# A two-helix minibinder against a Bacilli post-transcriptional regulator

The target is a post-transcriptional regulator from Bacilli, or possibly one domain of it.

Target sequence: MVEERPIDEWRNKVEPVLLSKKREFEMFGYRGISCDDIWKCLKEKVWKHKRHFRLHEVVQDIFHLKIHTYMDYLSVNSLNKASKTKDDLMASIQAVMHQEKELKE

Starting 80-residue binder: SIEAIEELEEKLEIVEGIMYTLLQVLDAAFDYLDAAKKAGDPEGARAVFKAIRGLEKIMMKLAKIEEELEEELEEEEEEL

Co-folded model of the target and the binder:
């Protein structure tokens, strides 16, 4: 029986396909790419408008992801990541400070 | 026809089962590749890498076959 699942339910099942793509990108000289980075790229660039996926769709989309699509994602994501990482750090610091105050009270 | 639908569903189950098996094999192959690299076995790592590339090609072909079977199944179901 062909099953459709929300995209995040496929993540662990298709891990080896993501590893395959990661090595393909590494062959082009790009290092430091994680499977999660590739996954986020696919969710933002390929799977944005669909909620349920079949196994073959996910596998094919991963294999067909091209280096230039990923590089375009990195260019935009690098700018957004820098801004988001700073905001996330500040939020984490504030959460720790808040928890410390509650413990002393 | 109902018989055509049943044949397509059986083929889909077989292909999907093979895909799940290949996912397990590919995962094991990557584990072995890492182990060969850590052991300093470049010949073993090279051999496993060739196998991984073959598995990738097979998986791509099977994914396309599954897509084609699903399209045929949808067409048969609409004709009922």
């Amino acid at each position: 029986m062909v099953e459709e699942r929300p995209i995040d339910e496929w993540r662990n099942k298709v891990e080896p396909v993501l590893l395959s793509k990661k090595r393909e990108f590494e062959m082009f000289g790009y290092r430091g790419i994680s499977c999660d980075d590739i996954w986020k790229c696919l969710k933002e660039k390929v799977w944005k408008h669909k909620r349920h996926f079949r196994l073959h769709e996910v596998v094919q989309d991963i294999f067909h992801l091209k280096i230039h699509t990923y590089m375009d994602y990195l260019s935009v994501n690098s700018l957004n990541k820098a801004s988001k990482t700073k905001d996330d750090l500040m939020a984490s610091i504030q959460a720790v400070m808040h928890q410390e105050k509650e413990l002393k009270e | 026809s109902i018989e055509a639908i049943e044949e397509l569903e059986e083929k889909l189950e077989i292909v999907e089962g093979i895909m799940y098996t290949l996912l397990q094999v590919l995962d094991a192959a990557f584990d072995y590749l890492d182990a060969a690299k850590k052991a300093g076995d470049p010949e073993g790592a090279r051999a496993v890498f060739k196998a991984i590339r073959g598995l990738e090609k097979i998986m791509m072909k099977l994914a396309k076959i599954e897509e084609e079977l699903e399209e045929e199944l949808e067409e048969e179901e609409e004709e009922l």

The site is mostly helical. One stretch of the target contributes W10, K13, V14, P16, V17, L19, S20, R23 and M27, and another L55, H56, E57, V59, Q60, F63 and H64. Loop residues M1, V2, E3 and R54 complete it. Binder helix 1 initially runs from the target's N-terminus past P16 to R23, while helix 2 lies mainly along F63, Q60 and H56.

All the structures and binding effects here come from a prediction model, not from laboratory measurement. Each round mutates the parent, meaning the highest-ranking design at that point. Mutations always refer to the binder.

## Round 1: R53→A

R53→A leaves predicted binding essentially unchanged. The arginine, on helix 2, only grazes target M27, and alanine finds no lasting partner. A few contacts appear elsewhere, including binder Y20 against target W10, without moving the ranking. The long side chain seems dispensable, but the starting design remains the parent.

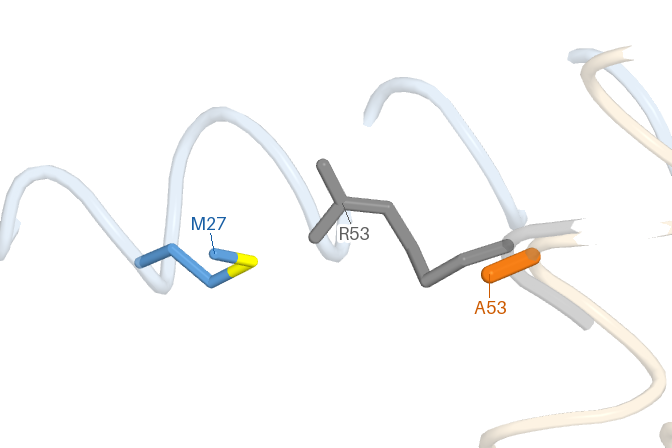
R53→A near target M27, with the old side chain in gray, the new one in orange and target residues in blue. These views use one predicted model apiece and draw its polar contacts as dashes; only those that persist from model to model count as bonds in the text.

## Round 2: F49→M and M59→F

Together, F49→M and M59→F sharply reduce predicted binding. In the parent, these helix 2 residues rest against target R23 and F63, respectively. The variant cannot be placed reliably, so its contacts are unknown. A rigid ring at 59 may crowd target F63 where methionine can bend, though losing the ring at 49 could also matter.

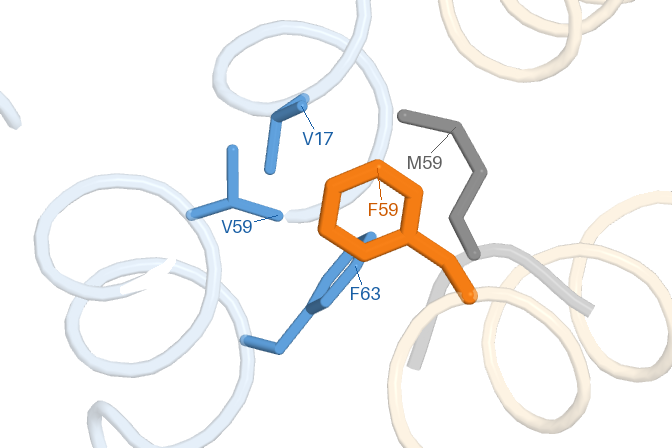
M59→F with target V17, V59 and F63.

## Round 3: F30→Y

With F30→Y, the design ranks lower. The phenylalanine, on helix 1, covers target L19, S20 and R23. Tyrosine keeps L19, reaches P16 and hydrogen-bonds to S20, but loses R23. Accommodating the extra hydroxyl may shift the ring away from the arginine, a cost the new bond apparently does not repay.

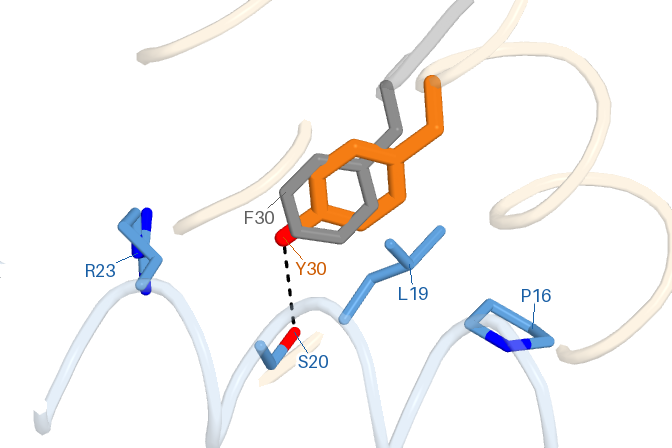
F30→Y with target P16, L19, S20 and R23.

## Round 4: E56→Y

Predicted binding is greatly reduced by E56→Y. The glutamate, on helix 2, accepts a hydrogen bond from target S20 and lies against both S20 and F63. No dependable complex emerges with tyrosine. I suspect its ring is too bulky for that space and cannot reproduce the carboxylate's bonding geometry.

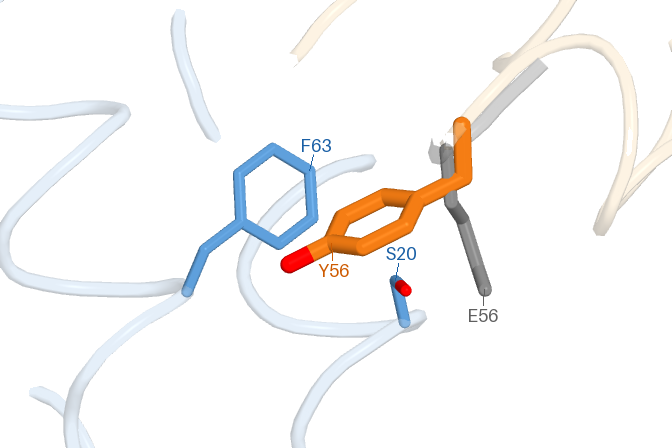
E56→Y overlaid on the parent's pose, with target S20 and F63.

## Round 5: F30→R and A63→L

The combination of F30→R and A63→L ranks far lower. Binder F30 sits against target L19, S20 and R23, while A63 nestles beside target H56 and Q60, its backbone hydrogen-bonded to Q60. The variant's position is uncertain. Arginine would bring positive charge up to target R23, and leucine would add bulk where the helices approach closely; either could be responsible.

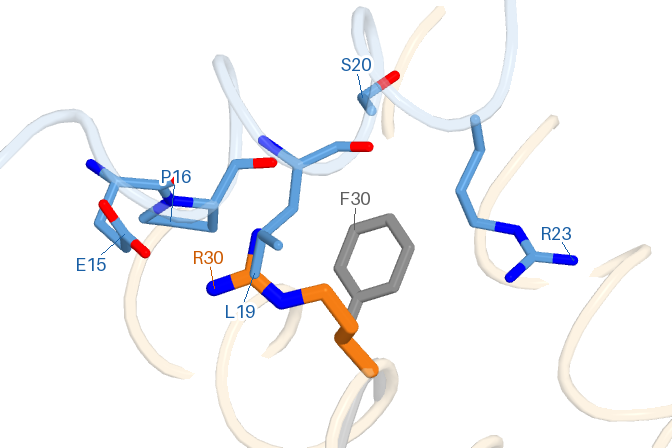
F30→R overlaid on the parent's pose, with target E15, P16, L19, S20 and R23.

## Round 6: M19→L and M60→L

M19→L with M60→L improves predicted binding, and this variant becomes the parent. On helix 1, residue 19 trades target V59 for L55 and H56. On helix 2, residue 60 keeps target F63 and extends to Q60 and H64. Binder E16 also gains target V2, while F49 loses target R23.

Leucine is as greasy as methionine but less flexible, so it may fill these surfaces with less loss of freedom. We cannot divide the credit between the two.

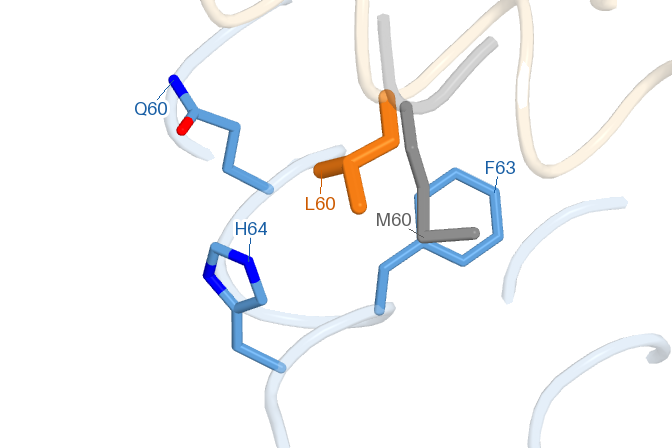
M60→L with target Q60, F63 and H64.

## Round 7: E16→N

E16→N ranks higher and is carried forward. Both side chains touch target V2 from helix 1, so the contacts do not explain the gain. A shorter, neutral amide may be easier to bury beside valine than a carboxylate, particularly with acidic target E3 nearby.

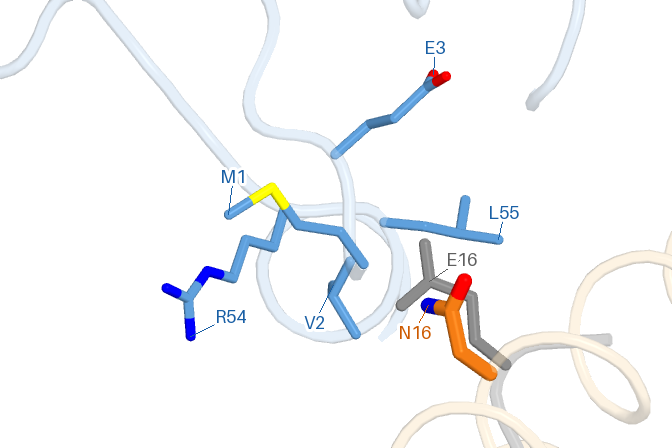
E16→N with target M1, V2, E3, R54 and L55.

## Round 8: N16→E and A63→I

Pairing N16→E with A63→I reduces predicted binding. The restored glutamate touches target L55 as well as V2, and isoleucine adds target V59 to alanine's H56 and Q60. Binder Y20 and F49 gain contacts too, but E56 no longer lies snugly against target S20, and L60 loses target Q60. Undoing the previous round's gain is a plausible cause, though isoleucine may also disturb its neighbors.

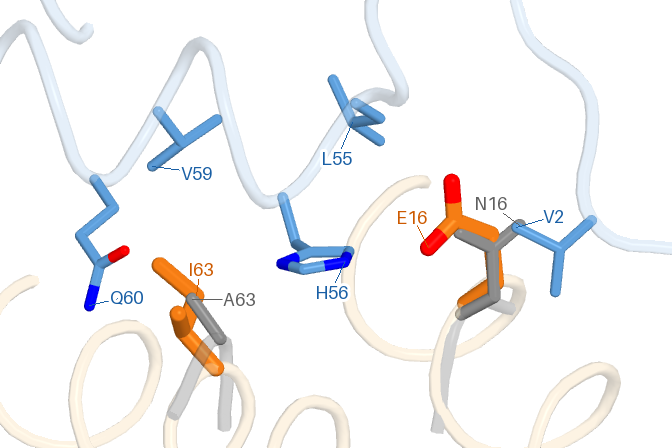
A63→I and N16→E with target V2, L55, H56, V59 and Q60.

## Round 9: E56→Y

On the current parent, E56→Y ranks far lower. Glutamate still hydrogen-bonds to target S20 and leans on F63, and the tyrosine variant again has no trustworthy placement. The same result in two backgrounds suggests that the ring itself suits this spot poorly.

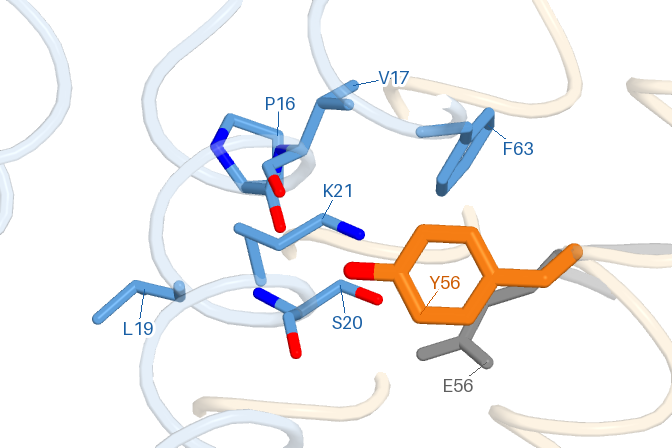
E56→Y overlaid on the parent's pose, with target P16, V17, L19, S20, K21 and F63.

## Round 10: E66→Q and E67→L

Predicted binding falls steeply with E66→Q and E67→L. On helix 2, glutamine preserves residue 66's contact with target H56. Leucine, however, cannot make E67's hydrogen bond to target Q60 and merely brushes H56 and Q60. Binder A63 also loses Q60, backbone hydrogen bond included. That points toward position 67, although removing the charge at 66 may contribute.

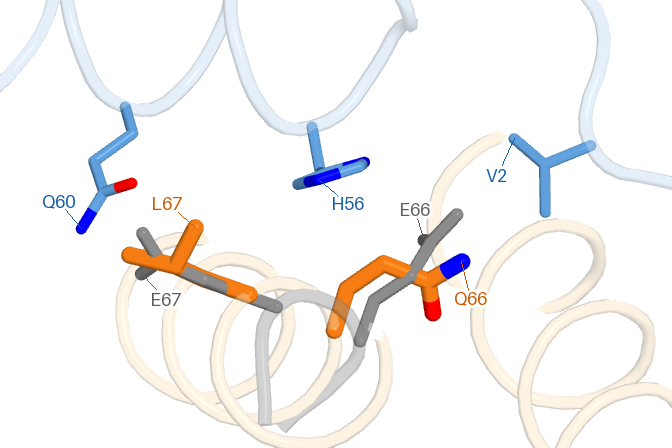
E66→Q and E67→L with target V2, H56 and Q60.

## Round 11: L12→E and F30→H

L12→E and F30→H together improve predicted binding, giving a new parent. Near the start of helix 1, leucine was hardly touching target V2; glutamate lies against it and forms a salt bridge with target R54. Histidine keeps the phenylalanine's contacts with target P16, L19 and S20, and hydrogen-bonds to S20, R23 and the backbone of P16. Binder E70 comes near the like charge of target E57, evidently at tolerable cost.

Unlike tyrosine, histidine carries its polar atoms within a compact ring, which may let it bond without being displaced. Still, either mutation could account for the gain.

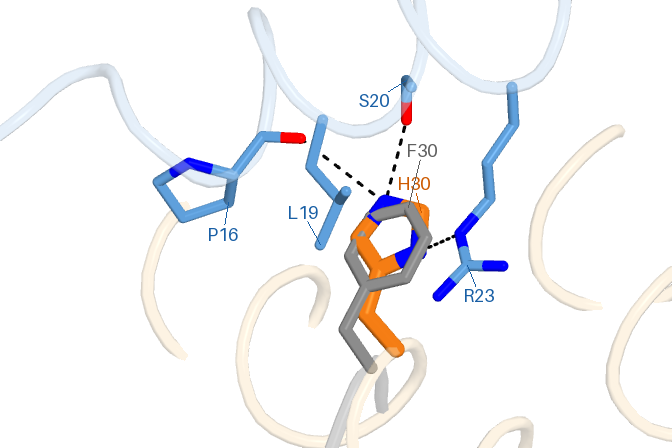
F30→H with target P16, L19, S20 and R23.

## Round 12: Y20→K and E67→T

There is no appreciable change in predicted binding with Y20→K and E67→T. On helix 1, lysine exchanges tyrosine's contacts with target W10, K13 and L55 for a salt bridge to target E3. Threonine hydrogen-bonds to target H56 and Q60, which E67 only skims in this parent. The polar gains may offset the lost aromatic surface, and the parent stays.

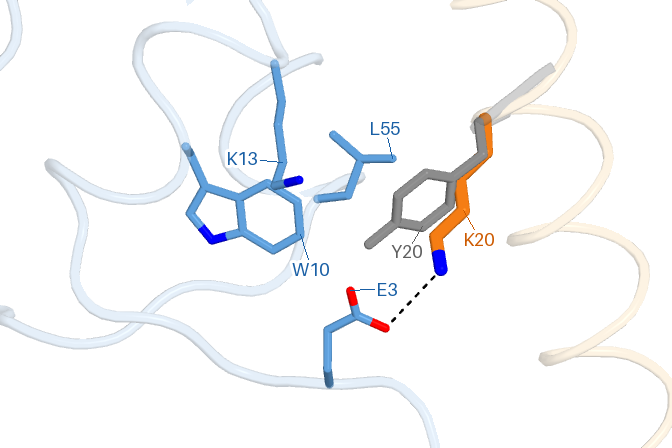
Y20→K with target E3, W10, K13 and L55.

## Round 13: E12→R and L23→N

The variant carrying E12→R and L23→N ranks far lower, and no convincing binding arrangement is found. Arginine replaces the salt-bridge partner of target R54 with a like charge. Asparagine puts a polar amide mid-helix 1, where leucine met target L55. Both changes are chemically unpromising, and this round cannot separate them.

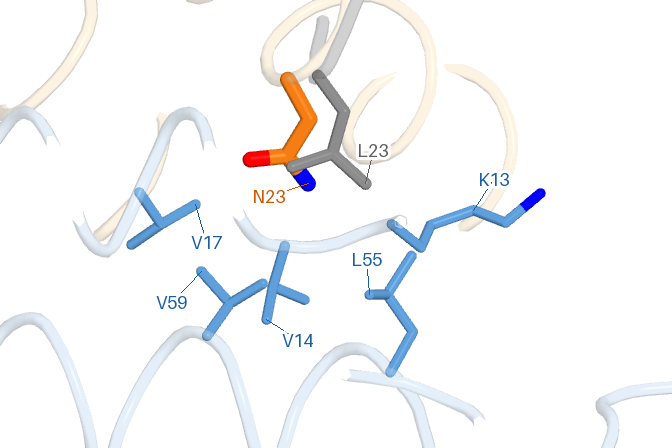
L23→N overlaid on the parent's pose, with target K13, V14, V17, L55 and V59.

## Round 14: F49→H and A63→I

F49→H with A63→I ranks about level with the parent, which is retained. Histidine largely gives up phenylalanine's contact with target M27. Isoleucine again reaches target V59, and again its neighbors pay: binder E56 sits less closely against target S20, and L60 loses target Q60 and H64. Bulk at 63 seems to redistribute contacts, and its tolerance here supports blaming N16→E in round 8.

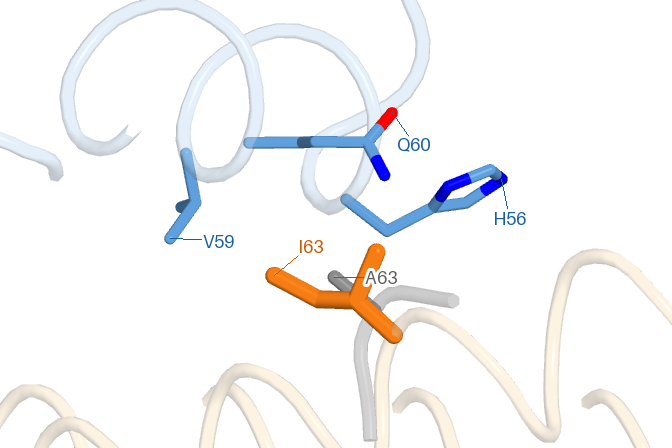
A63→I with target H56, V59 and Q60.

## Round 15: L26→F and L60→I

L26→F plus L60→I reduces predicted binding. On helix 1, phenylalanine keeps leucine's target P16 and V17 and reaches S20 and F63 as well. But isoleucine at 60 holds only target F63, giving up Q60 and H64, and binder L33 loses target R23. The larger ring may prop the chains apart, or isoleucine's branching near the backbone may fit less well.

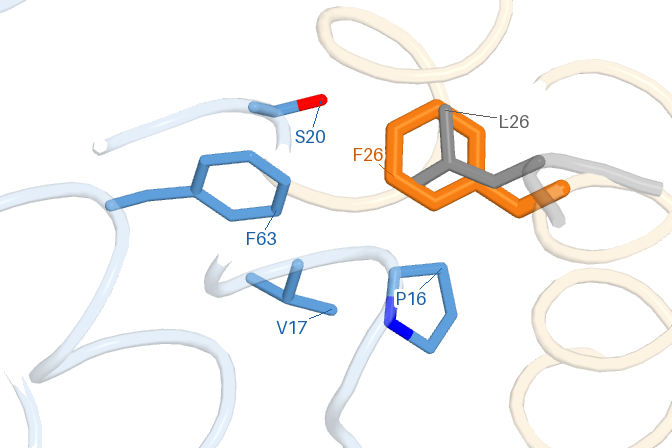
L26→F with target P16, V17, S20 and F63.

## Round 16: L23→D and E67→Y

With L23→D and E67→Y, predicted binding is drastically reduced, and the binder has no well-defined position. Aspartate would set a charge against target L55, while tyrosine would add a large ring where E67 lightly meets target H56 and Q60. Both polar replacements of binder L23 accompany severe losses, suggesting a need for hydrophobicity there, though neither is tested alone.

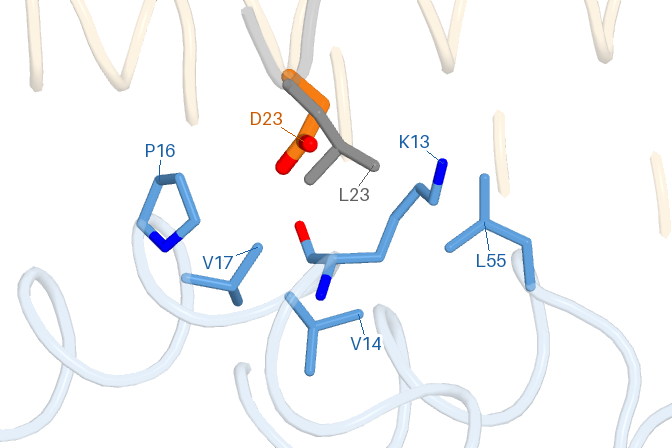
L23→D overlaid on the parent's pose, with target K13, V14, P16, V17 and L55.

## Round 17: E13→D and E70→R

E13→D and E70→R leave the ranking about where it was, so neither is kept. The shorter aspartate on helix 1 loses the hydrogen bond to target M1's backbone. On helix 2, arginine gives up E70's salt bridge to target R54 and hydrogen bond to H56, and brings like charge beside R54. Binder E12 loses its R54 bridge too.

In return, binder E66 hydrogen-bonds to target H56, and the repulsion from target E57 goes. That hardly explains the tolerance; perhaps these peripheral bonds are worth little in water.

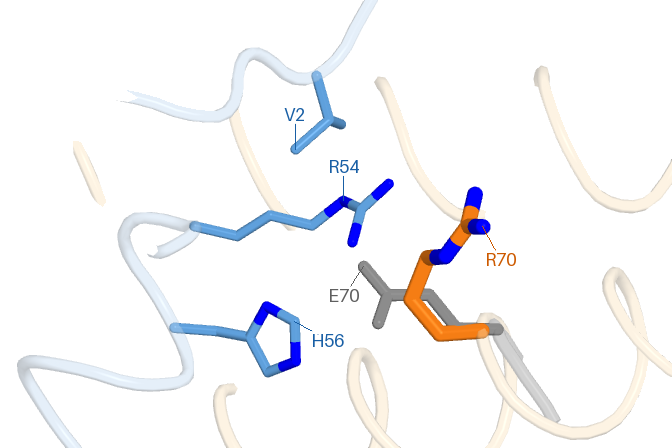
E70→R with target V2, R54 and H56.

## Round 18: H30→F and E56→Q

The design ranks lower with H30→F and E56→Q. Phenylalanine covers target P16, L19, S20 and R23 but makes none of histidine's hydrogen bonds. Glutamine retains residue 56's bond to target S20 and contact with F63. Binder D34 loses its salt bridge to target R23, and M59 loses target F63, despite new contacts from binder L23 and F49. This fits a useful polar network around H30, though neutralizing E56 could share the blame.

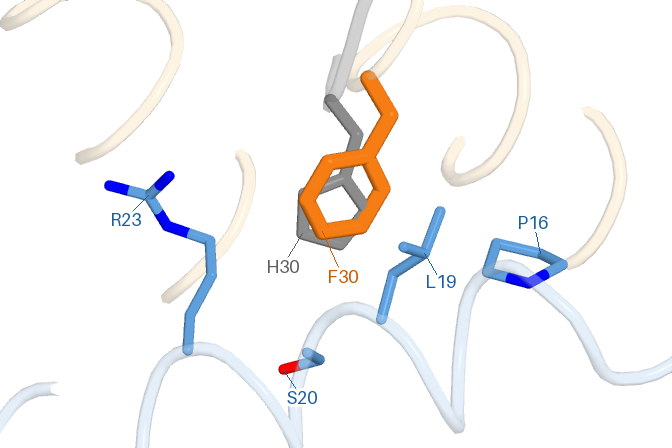
H30→F with target P16, L19, S20 and R23.

## Round 19: Y20→F and E67→S

Predicted binding holds steady with Y20→F and E67→S, and the parent is kept. Phenylalanine retains target W10 and L55 but loses K13. Serine, like threonine earlier, hydrogen-bonds to target H56 and Q60. Tyrosine's hydroxyl appears nonessential, and small polar side chains seem acceptable at 67.

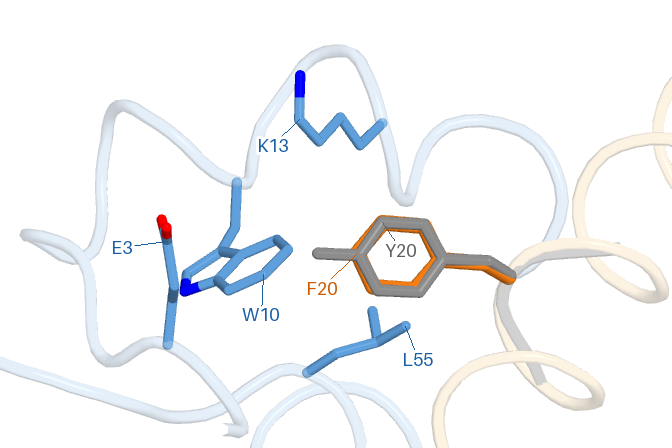
Y20→F with target E3, W10, K13 and L55.

## The final design

The best design is the one from round 11, carrying L12→E, E16→N, M19→L, F30→H and M60→L. Its predicted binding is greatly improved over the start, and its interface is modelled with confidence.

Final sequence: SIEAIEELEEKEEIVNGILYTLLQVLDAAHDYLDAAKKAGDPEGARAVFKAIRGLEKIMLKLAKIEEELEEELEEEEEEL

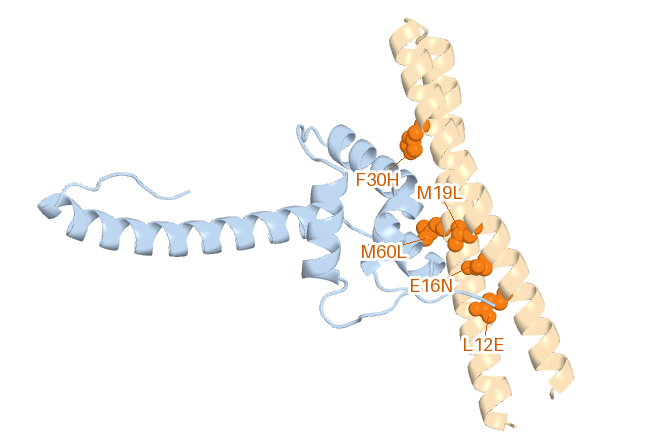
The final complex, with the target in pale blue, the binder in pale orange and side chains that differ from the start as orange spheres.

## What this target wants

The predictions favor a hydrophobic center of moderately sized side chains: binder L19 and L23 against target L55, L26 against P16 and V17, and M59 and L60 around F63. Polar replacements at 23 and rings at 26 or 59 appear only in lower-ranking variants, always alongside another mutation.

Around target S20 and R23, they favor compact hydrogen-bonding groups and negative charge, supplied by binder H30, D34 and E56. Tyrosine is disfavored at both 30 and 56, each tested alone, and arginine at 30 is suspect. Beside target V2, asparagine at binder position 16 beats glutamate, the clearest single gain.

Near target H56 and Q60, alanine suffices at binder position 63, and 67 accepts glutamate, serine or threonine, while leucine or tyrosine there accompanies large losses. Binder positions 13, 20, 49, 53 and 70 look more permissive. The salt bridges from binder E12 and E70 to target R54 suit its charge but do not appear essential. Throughout, the predictions favor side chains that fit without displacing their neighbors over those that simply touch more of the target.